Q: A loop tyrosine stands out at this site on the target, a short-chain dehydrogenase from Bacillota. How does the starting 72-residue minibinder meet it?

Target: MAKHEFGIMTDAPQSGKRYDEYEPRKYDCISVDDDYVEGIAEKLGFIDFYWHTLSIKEKGLAYYGISLIPPCSLKAFIDVIDDIPELYELKGLLEKALSQNKWVIHYGL

Starting binder: MTLDELKAQLKEKFKDHPYADKVVDEYVDKAEAYYKKKGMTPEEIYEFVFGGNMIKNIEHKILEVIEDLEAQ

Structure prediction before any mutation:
């Protein structure tokens, strides 16, 4: 089963750095089945994310790549998944990051 | 490297797995389609999605799918 990973970043993304290494344990990531991410992907299309670097700001996830999710986008992301029980663990992670004003790293497919 | 060459490299790496060719083709084709819809050229897609150390991510994700299919 294809899966995505999401984890809270202790420190904000480093300016000038391209995130291109697979390190889900570094961020204590949770896993989310692609079936559930696919079902919400279009709904995330109005939310700002950074794709691999702080230099590339785009709408929606880097679905086949790495997304850096700024604290200011977390509320909107939480609102998209608020009523989806299968995404409860992800919602909890995003809420924790928002409360701590921290970024979230996403490893796509 | 081109996307076709990337496919060939991944297929060679997983050649001992019966589902490898199908999984590699589907993965690369879907990633290409996704980013083309976002307005990227094939060269941009290769550099963006598969460049640098991303090959290790891709190998991990492909192996997970292959192993799931083998477990069925």
């Amino acid at each position: 089963m294809a899966k995505h990973e999401f984890g809270i970043m202790t420190d904000a993304p480093q300016s000038g750095k391209r995130y291109d290494e697979y390190e889900p344990r570094k961020y204590d990531c949770i896993s989310v089945d692609d079936d559930y991410v696919e079902g919400i992907a279009e709904k995330l299309g109005f939310i700002d994310f950074y794709w691999h670097t702080l230099s590339i700001k785009e709408k929606g996830l880097a679905y086949y790549g790495i997304s850096l999710i700024p604290p200011c986008s977390l509320k909107a992301f939480i609102d998209v998944i608020d009523d989806i029980p299968e995404l409860y663990e992800l919602k909890g992670l995003l809420e924790k990051a928002l409360s701590q004003n921290k970024w979230v790293i996403h490893y796509g497919l | 490297m081109t996307l076709d060459e990337l496919k060939a490299q991944l297929k060679e790496k997983f050649k001992d797995h019966p589902y490898a060719d199908k999984v590699v083709d589907e993965y690369v084709d879907k990633a290409e389609a996704y980013y083309k819809k976002k307005g990227m050229t094939p060269e941009e897609i290769y550099e963006f999605v598969f460049g640098g150390n991303m090959i290790k991510n891709i190998e991990h994700k492909i192996l997970e799918v292959i192993e799931d299919l083998e477990a069925q």

A: That is target Tyr64, surrounded by binder Tyr27, Ala31, Tyr34 and Tyr35 from helix 2 and Val49 from helix 3. Helix 4 covers the target's Tyr22 and both its chain ends. All structures and effects here are model predictions, untested by experiment.

Q: Would I regret ordering a binder with alanine 31 to proline and methionine 54 to isoleucine?

A: Probably; predicted binding gets far worse. In helix 4, Ile54 loses target Gly65 and Ile66. Pro31 still touches target Tyr64, but binder Tyr27 loses its contacts. Proline may distort helix 2, though either substitution could be responsible.

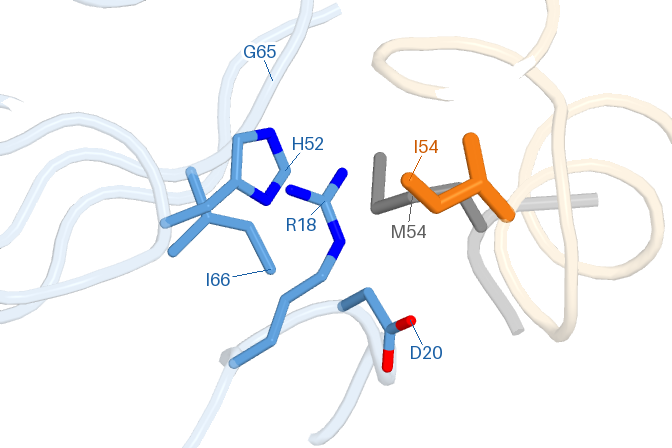
Methionine 54 to isoleucine, old side chain gray and new orange, with target Asp20, His52, Gly65 and Ile66 in blue. These views use one predicted model apiece and draw its polar contacts as dashes; some don't hold up in repeat predictions, and the text doesn't count them.

Q: Is phenylalanine 48 to leucine with asparagine 57 to phenylalanine worth pursuing?

A: Yes, it is predicted to bind better and becomes the baseline. Asn57 touches only target Tyr22, whereas Phe57 adds Ile66, Tyr107, Gly108 and Leu109. In helix 3, Leu48 gives up target Ile56. A ring covering that largely hydrophobic patch plausibly helps, but the two substitutions aren't separated.

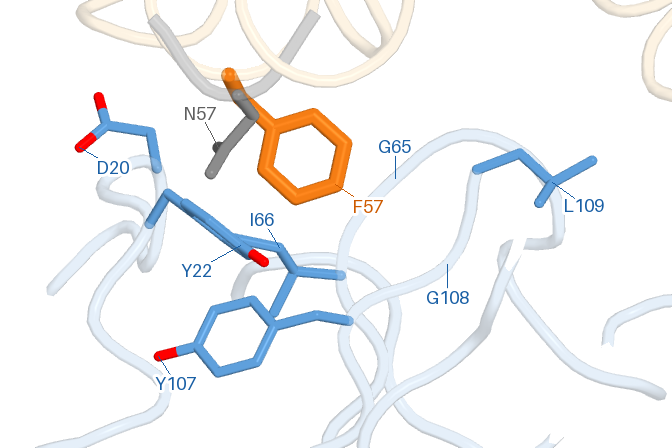
Asparagine 57 to phenylalanine, with target Tyr22, Ile66, Tyr107 and Leu109.

Q: Does lysine 30 to glycine with asparagine 53 to glycine weaken or strengthen the grip?

A: It strengthens the modelled grip, and both join the baseline. Position 30 now only grazes target Tyr64. Gly53 drops its packing and a hydrogen bond to target Glu21, keeping its backbone bond to Asp20. Fewer contacts don't explain a gain; perhaps glycine relaxes the binder's loop.

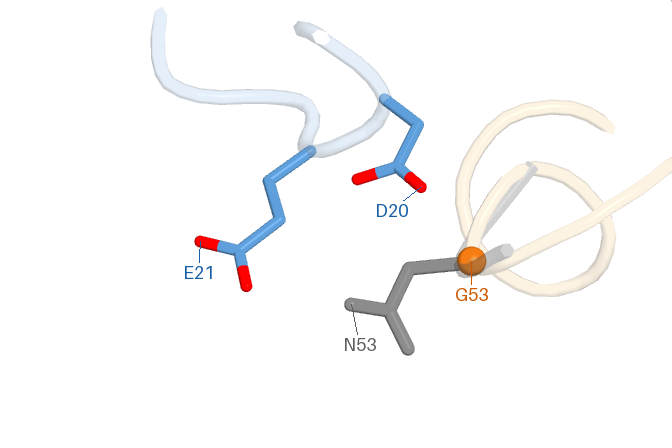
Asparagine 53 to glycine, with target Asp20 and Glu21.

Q: Would I regret aspartate 4 to glutamate?

A: Not really; predicted binding is about the same, and the baseline stays. Neither side chain makes lasting target contact from helix 1.

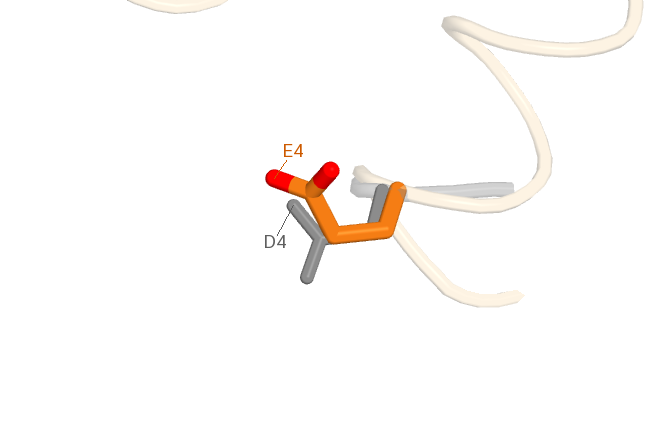
Aspartate 4 to glutamate, with no target residue nearby.

Q: Is lysine 61 to tryptophan worth pursuing?

A: No, it is expected to bind worse. From helix 4, Lys61 forms a salt bridge with target Glu5 and hydrogen bonds to the Lys3 and Gly108 backbones. Tryptophan trades these for packing against target Ala2 and Lys3, and its bulk may suit this polar spot poorly.

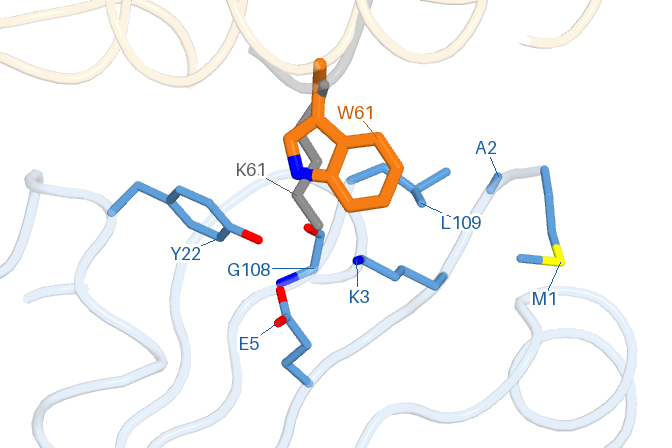
Lysine 61 to tryptophan, with target Ala2, Lys3, Glu5 and Leu109.

Q: What does tyrosine 27 to isoleucine with glutamate 64 to lysine do to the grip?

A: It weakens the predicted grip greatly. Tyr27 lies against target Tyr64 and Leu109 and hydrogen-bonds to the latter's backbone; isoleucine scarcely reaches Tyr64. In helix 4, binder Lys64 loses the baseline's salt bridge to target Lys3. Either loss could matter.

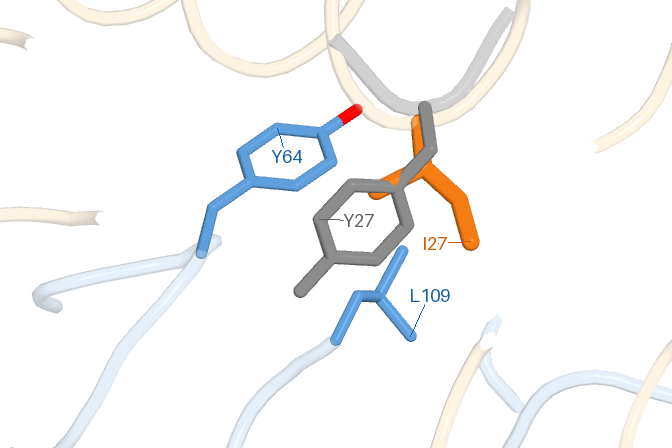
Tyrosine 27 to isoleucine, with target Tyr64 and Leu109.

Q: Would I regret ordering tyrosine 35 to phenylalanine with glutamate 64 to tryptophan?

A: Probably; computed binding gets worse. Phe35 still meets target Trp51 and Tyr64 but, lacking the hydroxyl, loses hydrogen bonds to the Tyr63 and Tyr64 backbones. Binder Trp64 replaces the salt bridge to target Lys3 with packing. Both remove polar links, so neither takes sole blame.

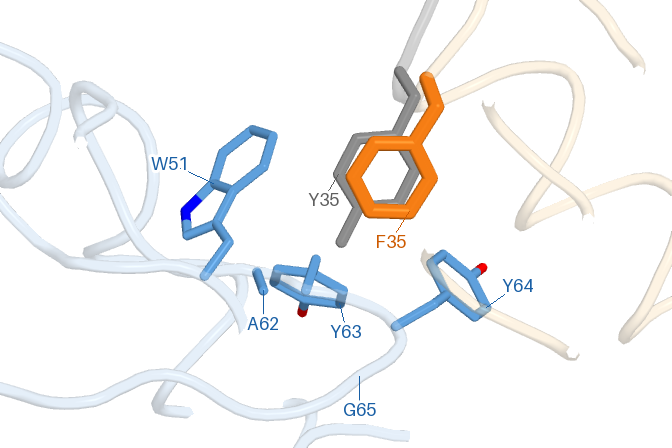
Tyrosine 35 to phenylalanine, with target Trp51, Tyr63 and Tyr64.

Q: Is the lysine 61 to glutamate candidate worth following up?

A: No, it is predicted to bind worse. Glutamate still touches target Leu109, but loses lysine's hydrogen bonds and puts a negative charge beside target Glu5, probably turning attraction into repulsion.

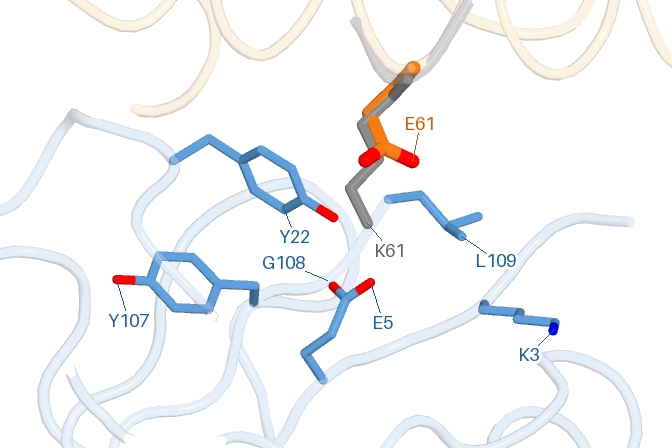
Lysine 61 to glutamate, with target Lys3, Glu5 and Leu109.

Q: Does lysine 38 to alanine with phenylalanine 57 to leucine tighten or loosen the grip?

A: It loosens the modelled grip sharply. Lys38, in helix 2, rests on target Trp51 and hydrogen-bonds to the Lys59 backbone; alanine does neither. Leu57 keeps most of phenylalanine's partners but misses target Leu109. Their shares of the damage are unclear.

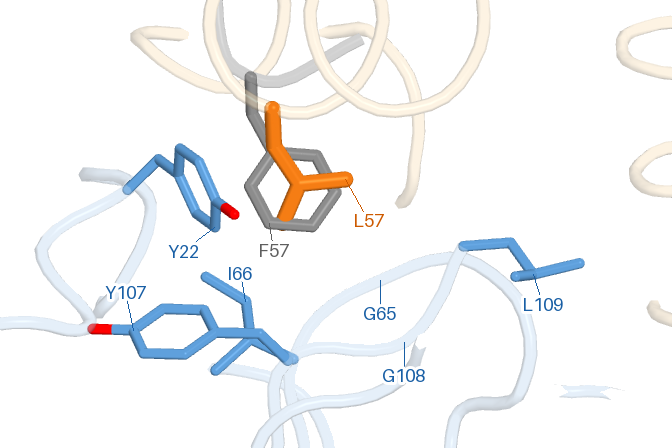
Phenylalanine 57 to leucine, with target Tyr22, Ile66, Tyr107 and Leu109.

Q: Is phenylalanine 57 to arginine something I'd regret?

A: Probably; predicted binding gets far worse. Arginine gains hydrogen bonds to the target's Gly108 and Leu109 backbones but stops packing against Ile66, Tyr107 and Leu109. This patch seems to prefer hydrophobic cover to a charged group.

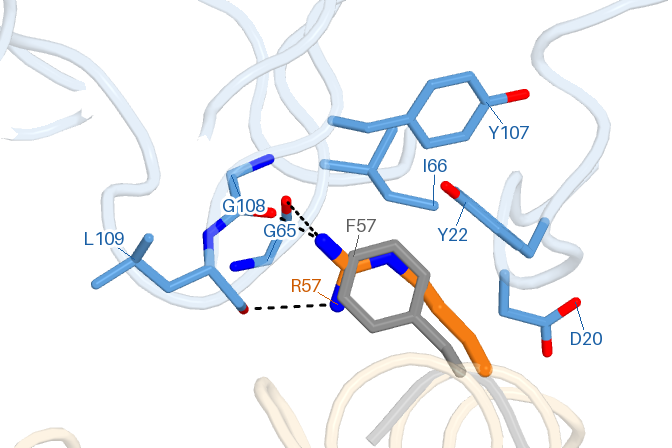
Phenylalanine 57 to arginine, with target Ile66, Tyr107, Gly108 and Leu109.

Q: Is tyrosine 35 to valine worth pursuing?

A: No, expected binding is far worse. Tyrosine's packing against target Trp51, Ala62 and Tyr64 disappears, along with its hydrogen bonds. Valine is presumably too short to reach.

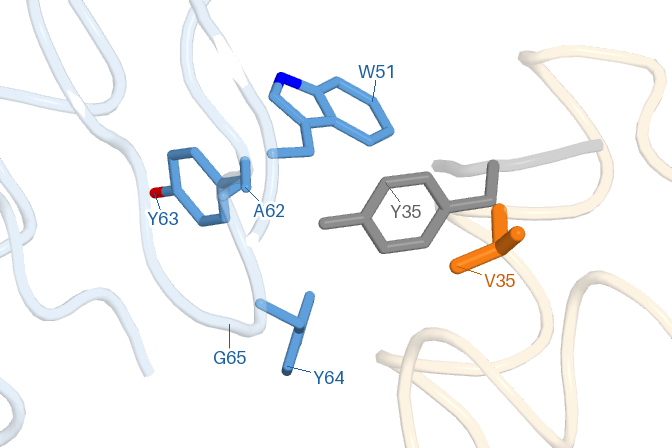
Tyrosine 35 to valine, with target Trp51, Ala62 and Tyr64.

Q: Does tyrosine 35 to histidine weaken or strengthen the grip?

A: It weakens the computed grip greatly. Histidine retains only packing against target Tyr64. Its smaller ring apparently cannot span from target Trp51 to the loop backbone as tyrosine does.

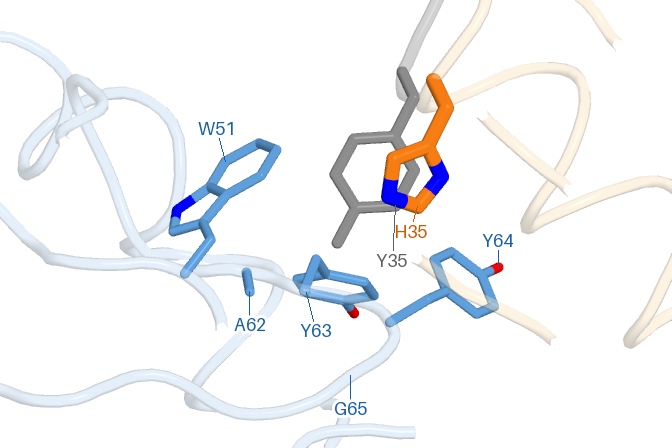
Tyrosine 35 to histidine, with target Trp51, Tyr63 and Tyr64.

Q: Would I regret ordering leucine 6 to alanine?

A: No, predicted binding improves, and this candidate becomes the baseline. Neither residue has a persistent target contact from helix 1, and some helix 3 contacts disappear, including binder Val49 against target Tyr64. The contacts don't explain this gain.

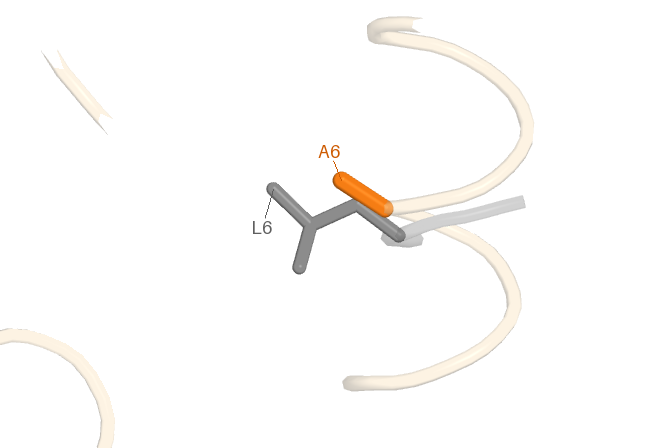
Leucine 6 to alanine, with no target residue nearby.

Q: Is lysine 38 to arginine with lysine 61 to valine worth pursuing?

A: Not for binding; the prediction is essentially unchanged, so the baseline stays. Arg38 exchanges target Trp51 and Lys59 for a salt bridge with target Glu42. Val61 loses lysine's polar links and touches only target Leu109. The new bridge may offset that loss, or a small neutral residue may be tolerated at 61.

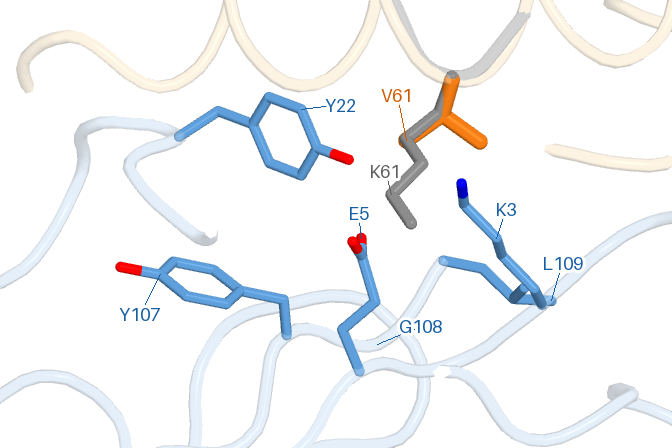
Lysine 61 to valine, with target Glu5, Gly108 and Leu109.

Q: How does leucine 48 to proline affect the grip?

A: The predicted grip is much weaker. Proline keeps target Trp51 but loses His52 and the backbone hydrogen bond to Arg18. Its constrained backbone may distort helix 3.

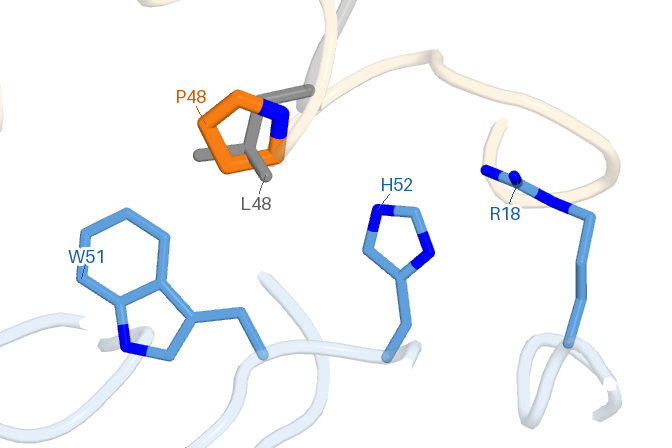
Leucine 48 to proline, with target Arg18, Trp51 and His52.

Q: Would I regret glycine 30 to methionine with tyrosine 35 to tryptophan?

A: Probably; modelled binding gets far worse. Met30, like glycine, only brushes target Tyr64. Trp35 keeps tyrosine's packing but loses the hydrogen bond to target Tyr63, while binder Lys38 and Leu48 also lose hydrogen bonds. The larger ring may crowd its neighbours, though methionine could contribute.

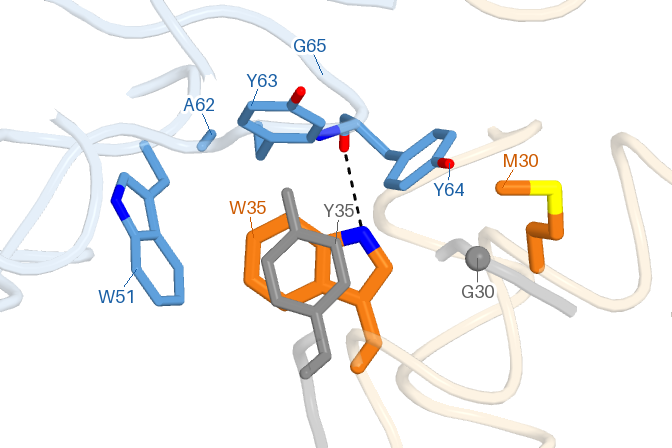
Tyrosine 35 to tryptophan and glycine 30 to methionine, with target Trp51, Tyr63 and Tyr64.

Q: Is leucine 48 to glutamate worth pursuing?

A: No, it is predicted to bind worse. Glutamate adds a salt bridge to target Arg18 but abandons Trp51 and His52, suggesting that covering those rings matters more than the charge pair.

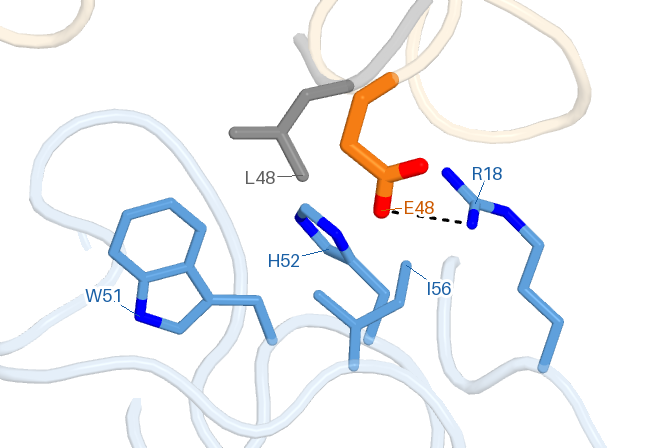
Leucine 48 to glutamate, with target Arg18, Trp51 and His52.

Q: Which candidate is best overall?

A: The one combining leucine 6 to alanine, lysine 30 to glycine, phenylalanine 48 to leucine, asparagine 53 to glycine and asparagine 57 to phenylalanine. It is predicted to bind far better than the start, with a confidently modelled interface.

Its sequence: MTLDEAKAQLKEKFKDHPYADKVVDEYVDGAEAYYKKKGMTPEEIYELVFGGGMIKFIEHKILEVIEDLEAQ

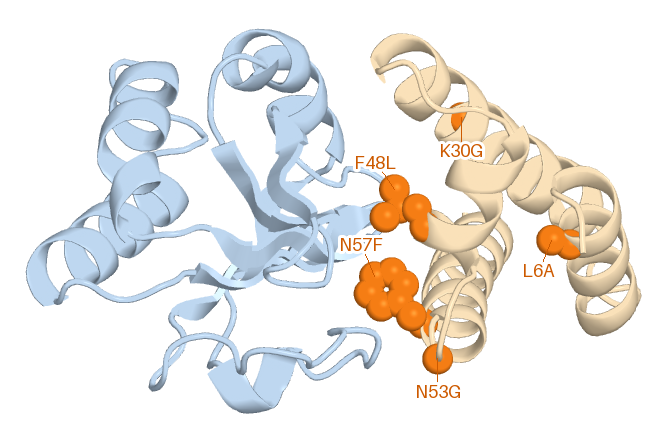
The final complex, target pale blue and binder pale orange, with side chains that differ from the start as orange spheres.

Q: What does this target want from a binder?

A: The predictions favor tyrosine at binder position 35, with its ring against target Trp51 and Tyr64 and its hydroxyl at the loop backbone. They favor phenylalanine at 57 for the hydrophobic patch around target Ile66, and a nonpolar residue such as leucine at 48 against target Trp51 and His52.

Lysine suits 61, beside target Glu5, although valine is tolerated alongside binder Arg38. Binder Tyr27, Glu64 and a long basic residue at 38 look worth keeping, though that evidence comes only from paired substitutions.

The predictions argue against proline in the interface helices, replacing Tyr35, arginine at 57, glutamate at 48, and glutamate or tryptophan at 61.